# Nanobody variants against a HicB-like antitoxin

The target was a bacterial HicB-like antitoxin of toxin-antitoxin system domain-containing protein.

Target sequence: MKIFNYNIFLRPEPEGGYTVFVPSLPGCITYGKDIAEAREMAKDAIGAYLHVLKKEGKSIPTDDQSIVASVQIKSYRGRQEQHQRVYA

Starting nanobody, numbered sequentially along the chain: QVQLVESGGGLVQAGDSLRLSCAASGLTFSTLAMGWFRQAPGREREFVASIDLIVGGTYGTDSVKGRFAISRDNAKNTMYLQMNSLKPEDTAVYYCAAWTRISSTSLQRYWGQGTQVTVSS

All structures and binding changes here were predicted by computation, and none was checked by measurement.

## Around the target's Ile29 and Pro26

With L32W and W99R in place, the binder was predicted to bind much more loosely than the starting design. Binder Leu32 in CDR1 and Trp99 in CDR3 had both rested on target Ile29, with Trp99 also covering Thr19. The variant could not be placed reliably. Added bulk or a charge on this nonpolar patch may have been responsible, and both swaps were dropped.

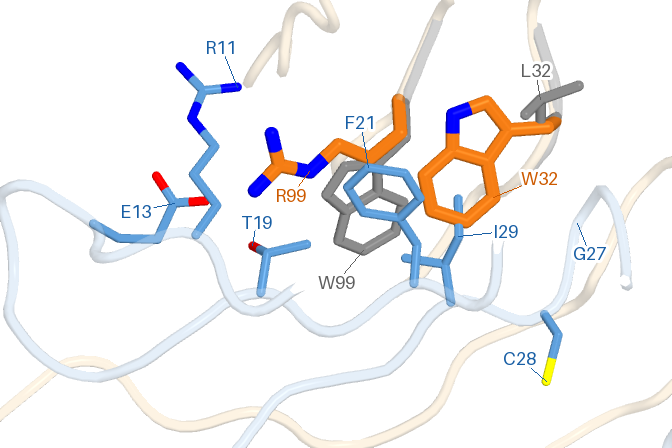
W99R and L32W laid onto the earlier pose near target Thr19 and Ile29, with old side chains gray, new ones orange and target residues blue. Only one of the repeated predictions is pictured each time, with dashes for its possible hydrogen bonds; the text goes by what most predictions agree on, which may be fewer bonds.

Under the S50R variant, the modelled interaction was disfavoured. Binder Ser50 in CDR2 had hydrogen-bonded to the backbone of target Ile29. Arginine kept that bond, but binder Tyr59 lost touch with target Ala48, suggesting that the longer side chain disturbed its neighbours.

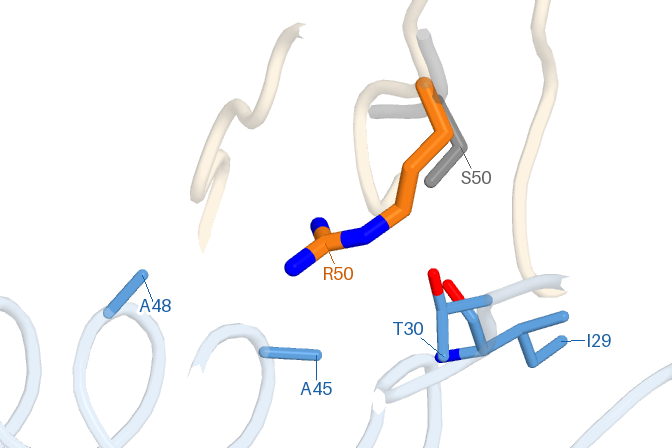
S50R with target Ile29, Thr30, Ala45 and Ala48.

Making I54V and T105L left predicted binding essentially untouched. In CDR2, valine lay against target Pro26 as isoleucine had. In CDR3, leucine reached target Phe9 and Pro23, where threonine had only grazed Phe9 and Phe21. The extra contact brought no net benefit, and neither swap was kept.

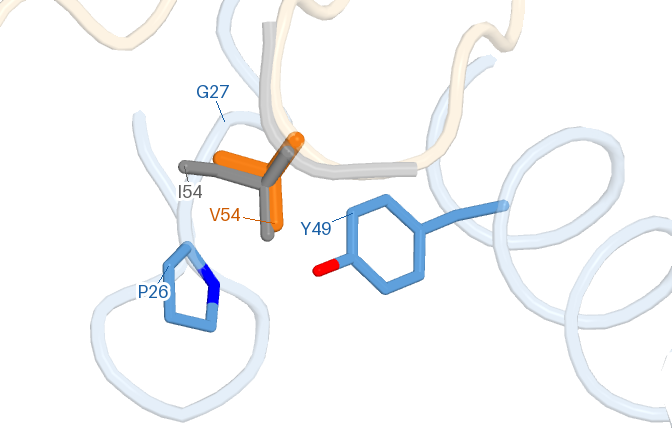
I54V with target Pro26, Gly27 and Tyr49.

The variant carrying A33Y and I54F was computed to be a far weaker binder. Binder Ala33 in CDR1 had sat against target Ile29, and Ile54 against Pro26. No dependable pose emerged with the two rings, perhaps because one or both lacked room.

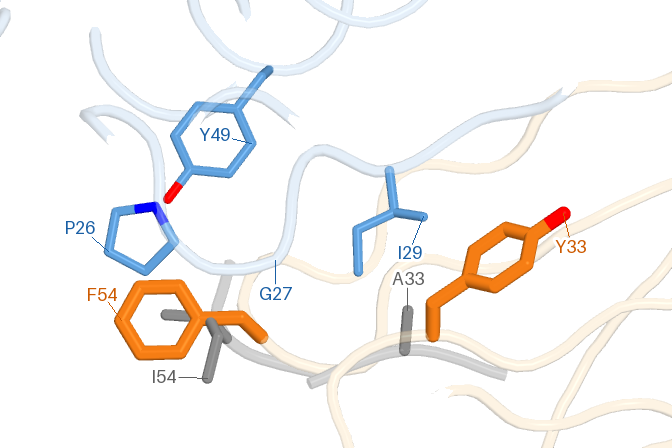
I54F and A33Y with target Pro26, Gly27, Ile29 and Tyr49.

## The target's helix

Once V55K and Y59I were introduced, the binder was expected to hold the target more loosely. Both positions were in CDR2. Lysine kept valine's contacts with target Tyr49 and Val52, reached Leu53 and formed a salt bridge with Glu56, but also came near the like charge of Lys58. Isoleucine at 59 touched target Asp44 and Ala45, whereas tyrosine had covered Ala45 and Ala48. Repulsion or the missing ring could have outweighed the salt bridge.

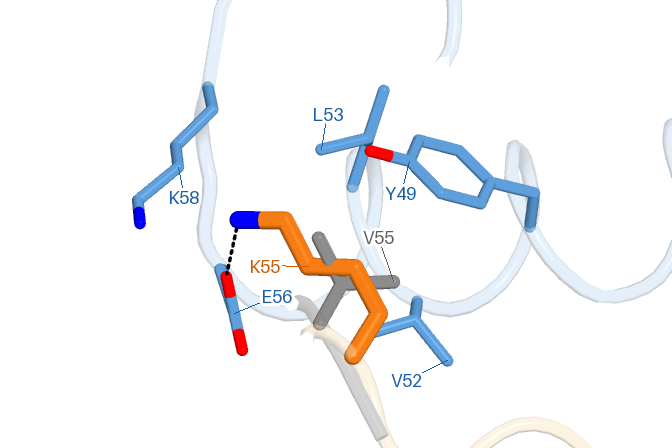
V55K with target Tyr49, Val52, Leu53, Glu56 and Lys58.

With L32F and Y59F, the predicted interaction was less favourable. Binder Phe32 added target Gly27 to the Ile29 contact, while Phe59 left Ala48 and lay against Thr30, Met41, Asp44 and Ala45. Framework residues Phe47 and Thr61 gained contacts with target Thr30 and Met41, respectively, but binder Leu107 came away from Ile29. Broader contact did not make a better design, and the starting sequence stood.

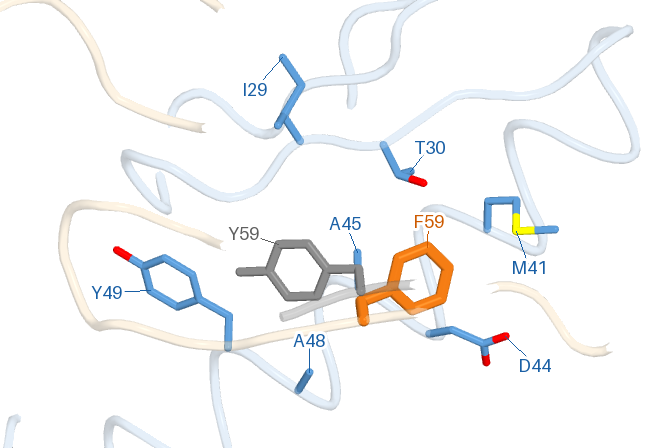
Y59F with target Thr30, Met41, Asp44, Ala45 and Ala48.

## CDR3 and the target's strands

Making R109H compromised predicted binding. Binder Arg109 had lain along target Glu13 and formed salt bridges with Glu13 and Glu15. Histidine is shorter and mostly neutral, so it probably could not replace them, although the variant's pose was too uncertain to confirm this.

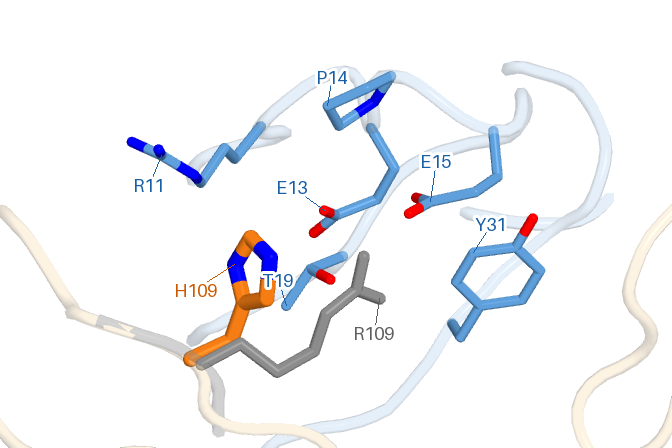
R109H with target Glu13, Pro14 and Glu15.

As a variant of the best design so far, L107K was a much weaker binder in the models. Binder Leu107 had nestled against target Phe21 and Ile29 while its backbone hydrogen-bonded to Arg11. Lysine gave no trustworthy pose. A charge was probably a poor match for those nonpolar side chains.

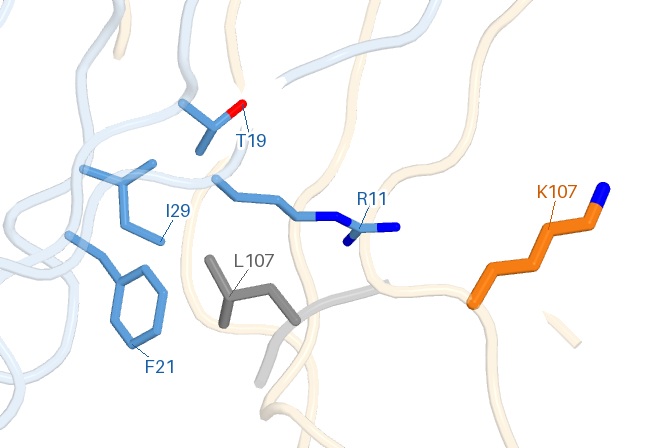
L107K laid onto the earlier pose, with target Arg11, Thr19, Phe21 and Ile29.

With T105L alone, the binder was predicted to bind about as before. Leucine again met target Phe9 and Pro23 in place of threonine's glancing contacts. This nonpolar patch seemed to offer little reward, and Thr105 stayed.

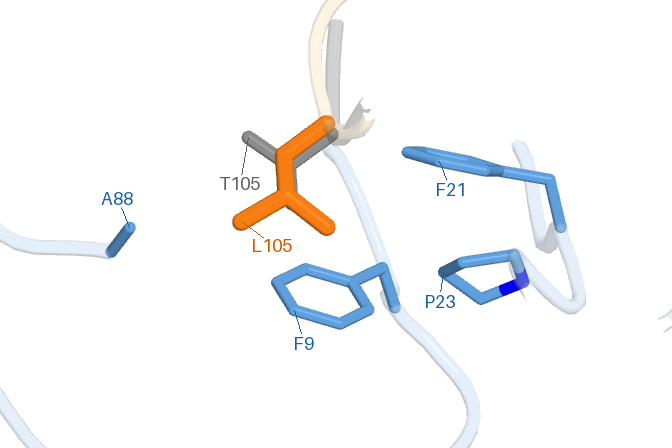
T105L with target Phe9, Phe21 and Pro23.

## From the helix to the target's Arg11

Under T58E, the computed interaction was largely unaffected. Binder Thr58 in CDR2 had only brushed target Ala48, and glutamate made no lasting contact, so the charge apparently had little to act on. The swap was set aside.

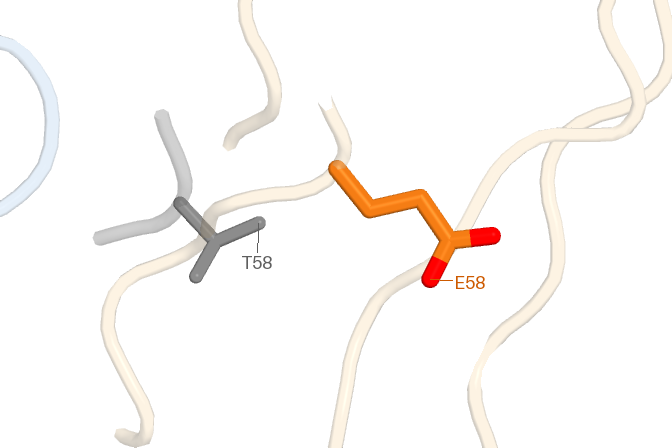
T58E, with the old binder laid onto the new pose and no target residue close enough to draw.

Making V55I and S106D improved predicted binding. Isoleucine kept valine's contacts with target Tyr49 and Val52 while offering slightly more nonpolar surface. In CDR3, Ser106 had hardly reached target Phe21, whereas aspartate formed a salt bridge with Arg11. Binder Phe47 also picked up target Thr30. Either swap could have helped, and both were carried forward in the new best design so far.

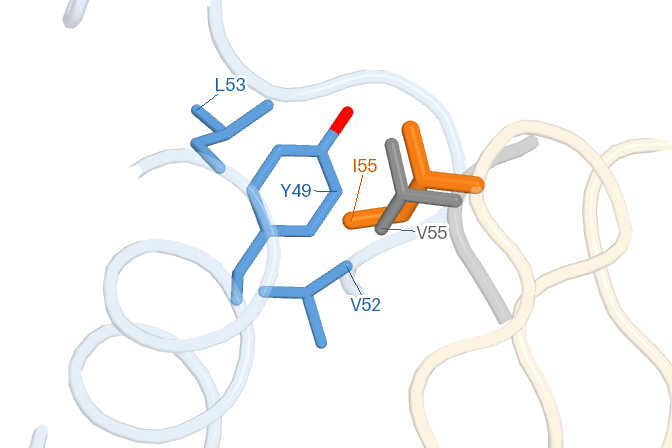
V55I with target Tyr49, Val52 and Leu53.

On that background, L107T was predicted to be a weaker binder. Threonine touched target Phe21 and made a backbone hydrogen bond to Arg11, but lacked leucine's contact with Ile29. The smaller, more polar side chain probably left that site underfilled, and a new contact between binder Ile55 and target Leu53 did not compensate.

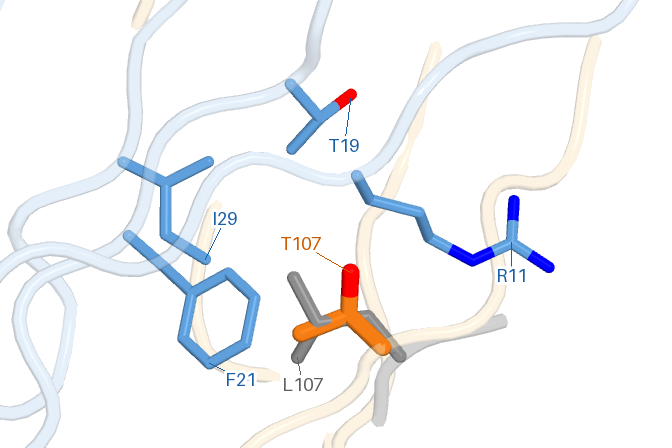
L107T with target Arg11, Thr19, Phe21 and Ile29.

## The target's loops

Once D52N and R101Q were introduced, the binder was expected to bind more tightly. Binder Asp52 in CDR2 had rested against target Gly27 and Tyr49. Asparagine stayed on Gly27, left Tyr49 and hydrogen-bonded to the backbone of Pro26 and Gly27, plausibly because its amide can donate hydrogen bonds, which a charged aspartate cannot. In CDR3, Arg101 had skimmed target Pro23, and glutamine found no steady partner. Binder Leu32 and Phe47 slipped away from target Ile29 and Thr30, respectively. The new bonds offered a likely explanation, but the swaps were not tested apart. Both joined the best design so far.

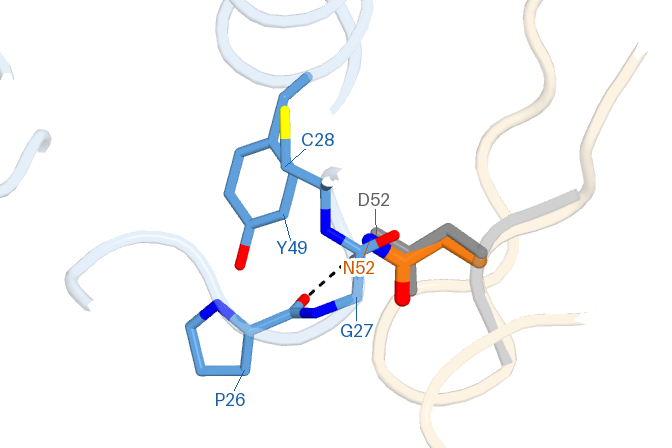
D52N with target Pro26, Gly27, Cys28 and Tyr49.

Under I54W, the modelled interaction was strongly disfavoured. Tryptophan lay on target Pro26 just as isoleucine had, so the contacts did not explain the drop. Together with the valine and phenylalanine variants, it suggested that binder position 54 suited a modest aliphatic side chain better than a large ring.

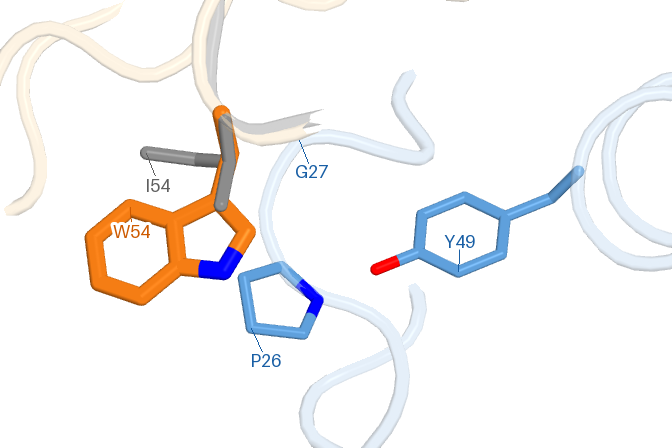
I54W with target Pro26, Gly27 and Tyr49.

Making N52A and R109K badly compromised predicted binding. Alanine touched target Gly27 and Tyr49 but could not make asparagine's hydrogen bonds to the loop backbone. Lysine preserved the salt bridges with target Glu13 and Glu15, though not arginine's close fit along Glu13. Binder Ile54 also lost target Pro26, while Ala33 gained Gly27. The lost hydrogen bonds were a plausible cause, but the lysine could not be cleared, and both swaps were discarded.

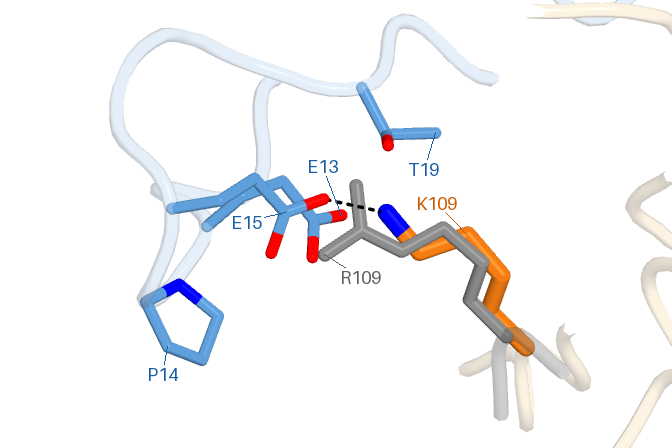
R109K with target Glu13, Pro14 and Glu15.

## The helix and the Phe21 patch

The variant with T58F and S104T was computed to be about as effective as the best design so far. Old and new side chains alike made only marginal contact, binder position 58 with target Ala48 and position 104 in CDR3 with Phe21 and Pro23. A like-charge approach between binder Asp62 and target Asp44 disappeared without evident benefit. Neither swap was retained.

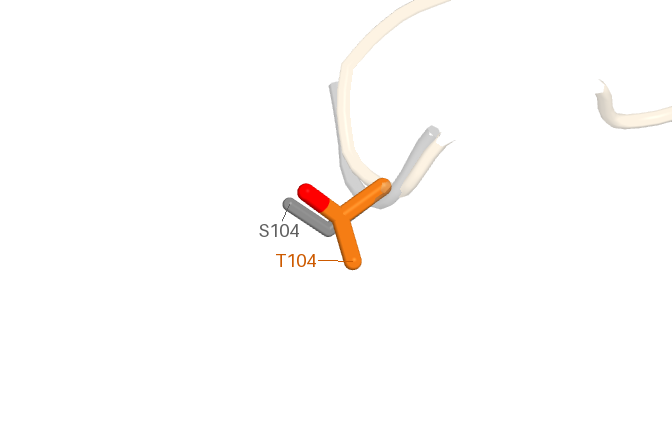
S104T, with no target residue close enough to draw.

With G57A in place, the binder was predicted to bind more tightly. Binder Gly57 in CDR2 had scarcely reached target Val52, and alanine's methyl group settled against it. The methyl probably filled a small nonpolar gap and may also have stiffened the loop. This variant became the best design so far.

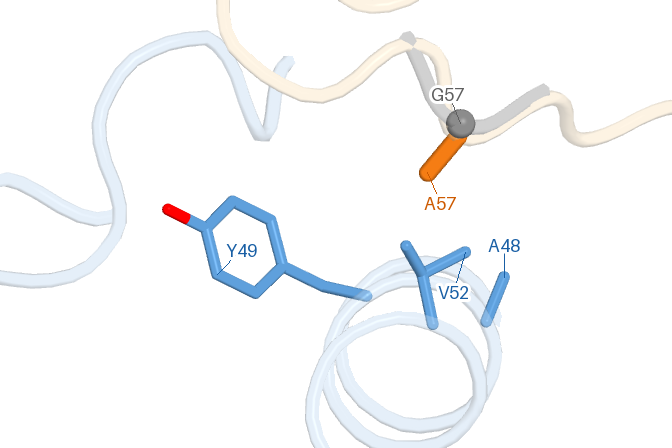
G57A with target Ala48, Tyr49 and Val52.

Under L32K and L107Y, the predicted interaction was roughly unchanged. Binder Leu32 by then only grazed target Gly27 and Ile29, and lysine grazed Gly27 alone. Tyrosine at 107 reproduced leucine's contacts with target Phe21 and Ile29 and its backbone bond to Arg11, suggesting that a ring could do the same job. The pair was not adopted.

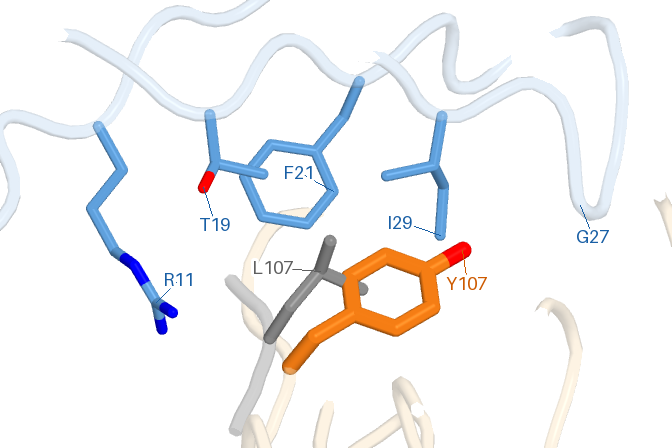
L107Y with target Arg11, Phe21, Gly27 and Ile29.

Making L107E severely compromised predicted binding. Glutamate kept the backbone bond to target Arg11 and the contact with Phe21, but lost Ile29 and brought its negative charge near Glu13. Binder Ala33 lost target Ile29 too. Repulsion and poorer nonpolar contact probably both contributed, and Leu107 stayed.

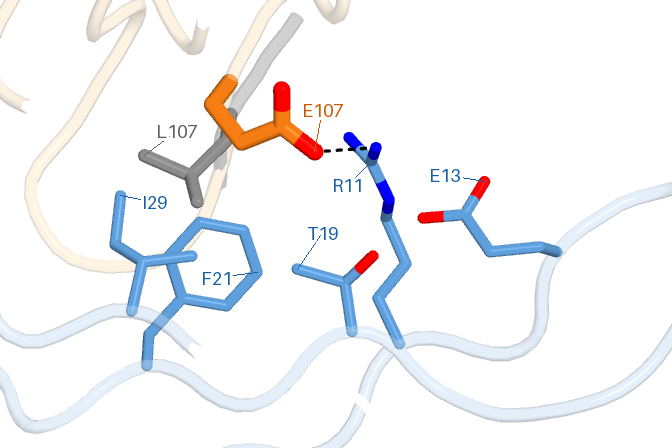
L107E with target Arg11, Glu13, Phe21 and Ile29.

## The whole interface

The best design overall carried D52N, V55I, G57A, R101Q and S106D. It was predicted to bind far better than the starting design, with moderate confidence in the modelled interface.

Final sequence: QVQLVESGGGLVQAGDSLRLSCAASGLTFSTLAMGWFRQAPGREREFVASINLIIGATYGTDSVKGRFAISRDNAKNTMYLQMNSLKPEDTAVYYCAAWTQISSTDLQRYWGQGTQVTVSS

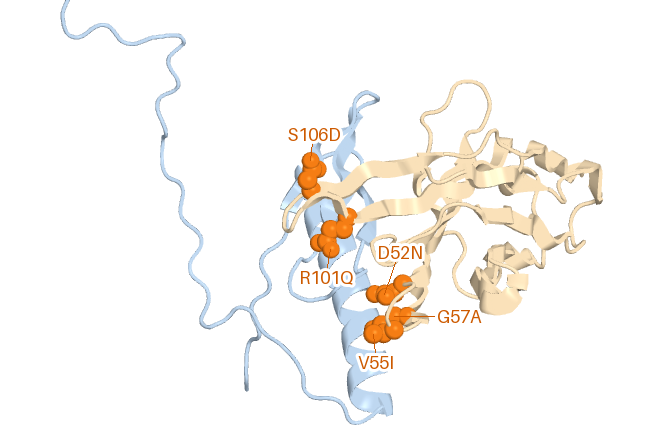
The final complex, with the target pale blue, the binder pale orange and side chains that differ from the start as orange spheres.

The predictions favoured nonpolar cover for target Ile29 and its neighbours, supplied by binder Ala33, Trp99 and Leu107. Position 107 did best with a sizeable uncharged side chain reaching both Phe21 and Ile29. On the target's helix, the favoured design placed Ile55 against Tyr49 and Val52, Ala57 against Val52, and Tyr59 against Asp44 and Ala45. Framework Phe37 and Phe47 covered target Tyr31 throughout the move from starting to final design, though neither was varied.

Around these contacts, the models favoured well-matched polar groups: a small Ser50 bonding to the backbone of target Ile29, Asn52 bonding to that of Pro26 and Gly27, Asp106 opposite Arg11, and Arg109 opposite Glu13 and Glu15. The gains with Asn52, Ile55 and Asp106 all came in paired swaps, so their individual worth remained uncertain.

The predictions argued against either charge or a small polar residue at binder position 107, a large ring at 54, arginine at 50 and histidine at 109. Swaps at the fringe positions 58, 104 and 105 made little predicted difference.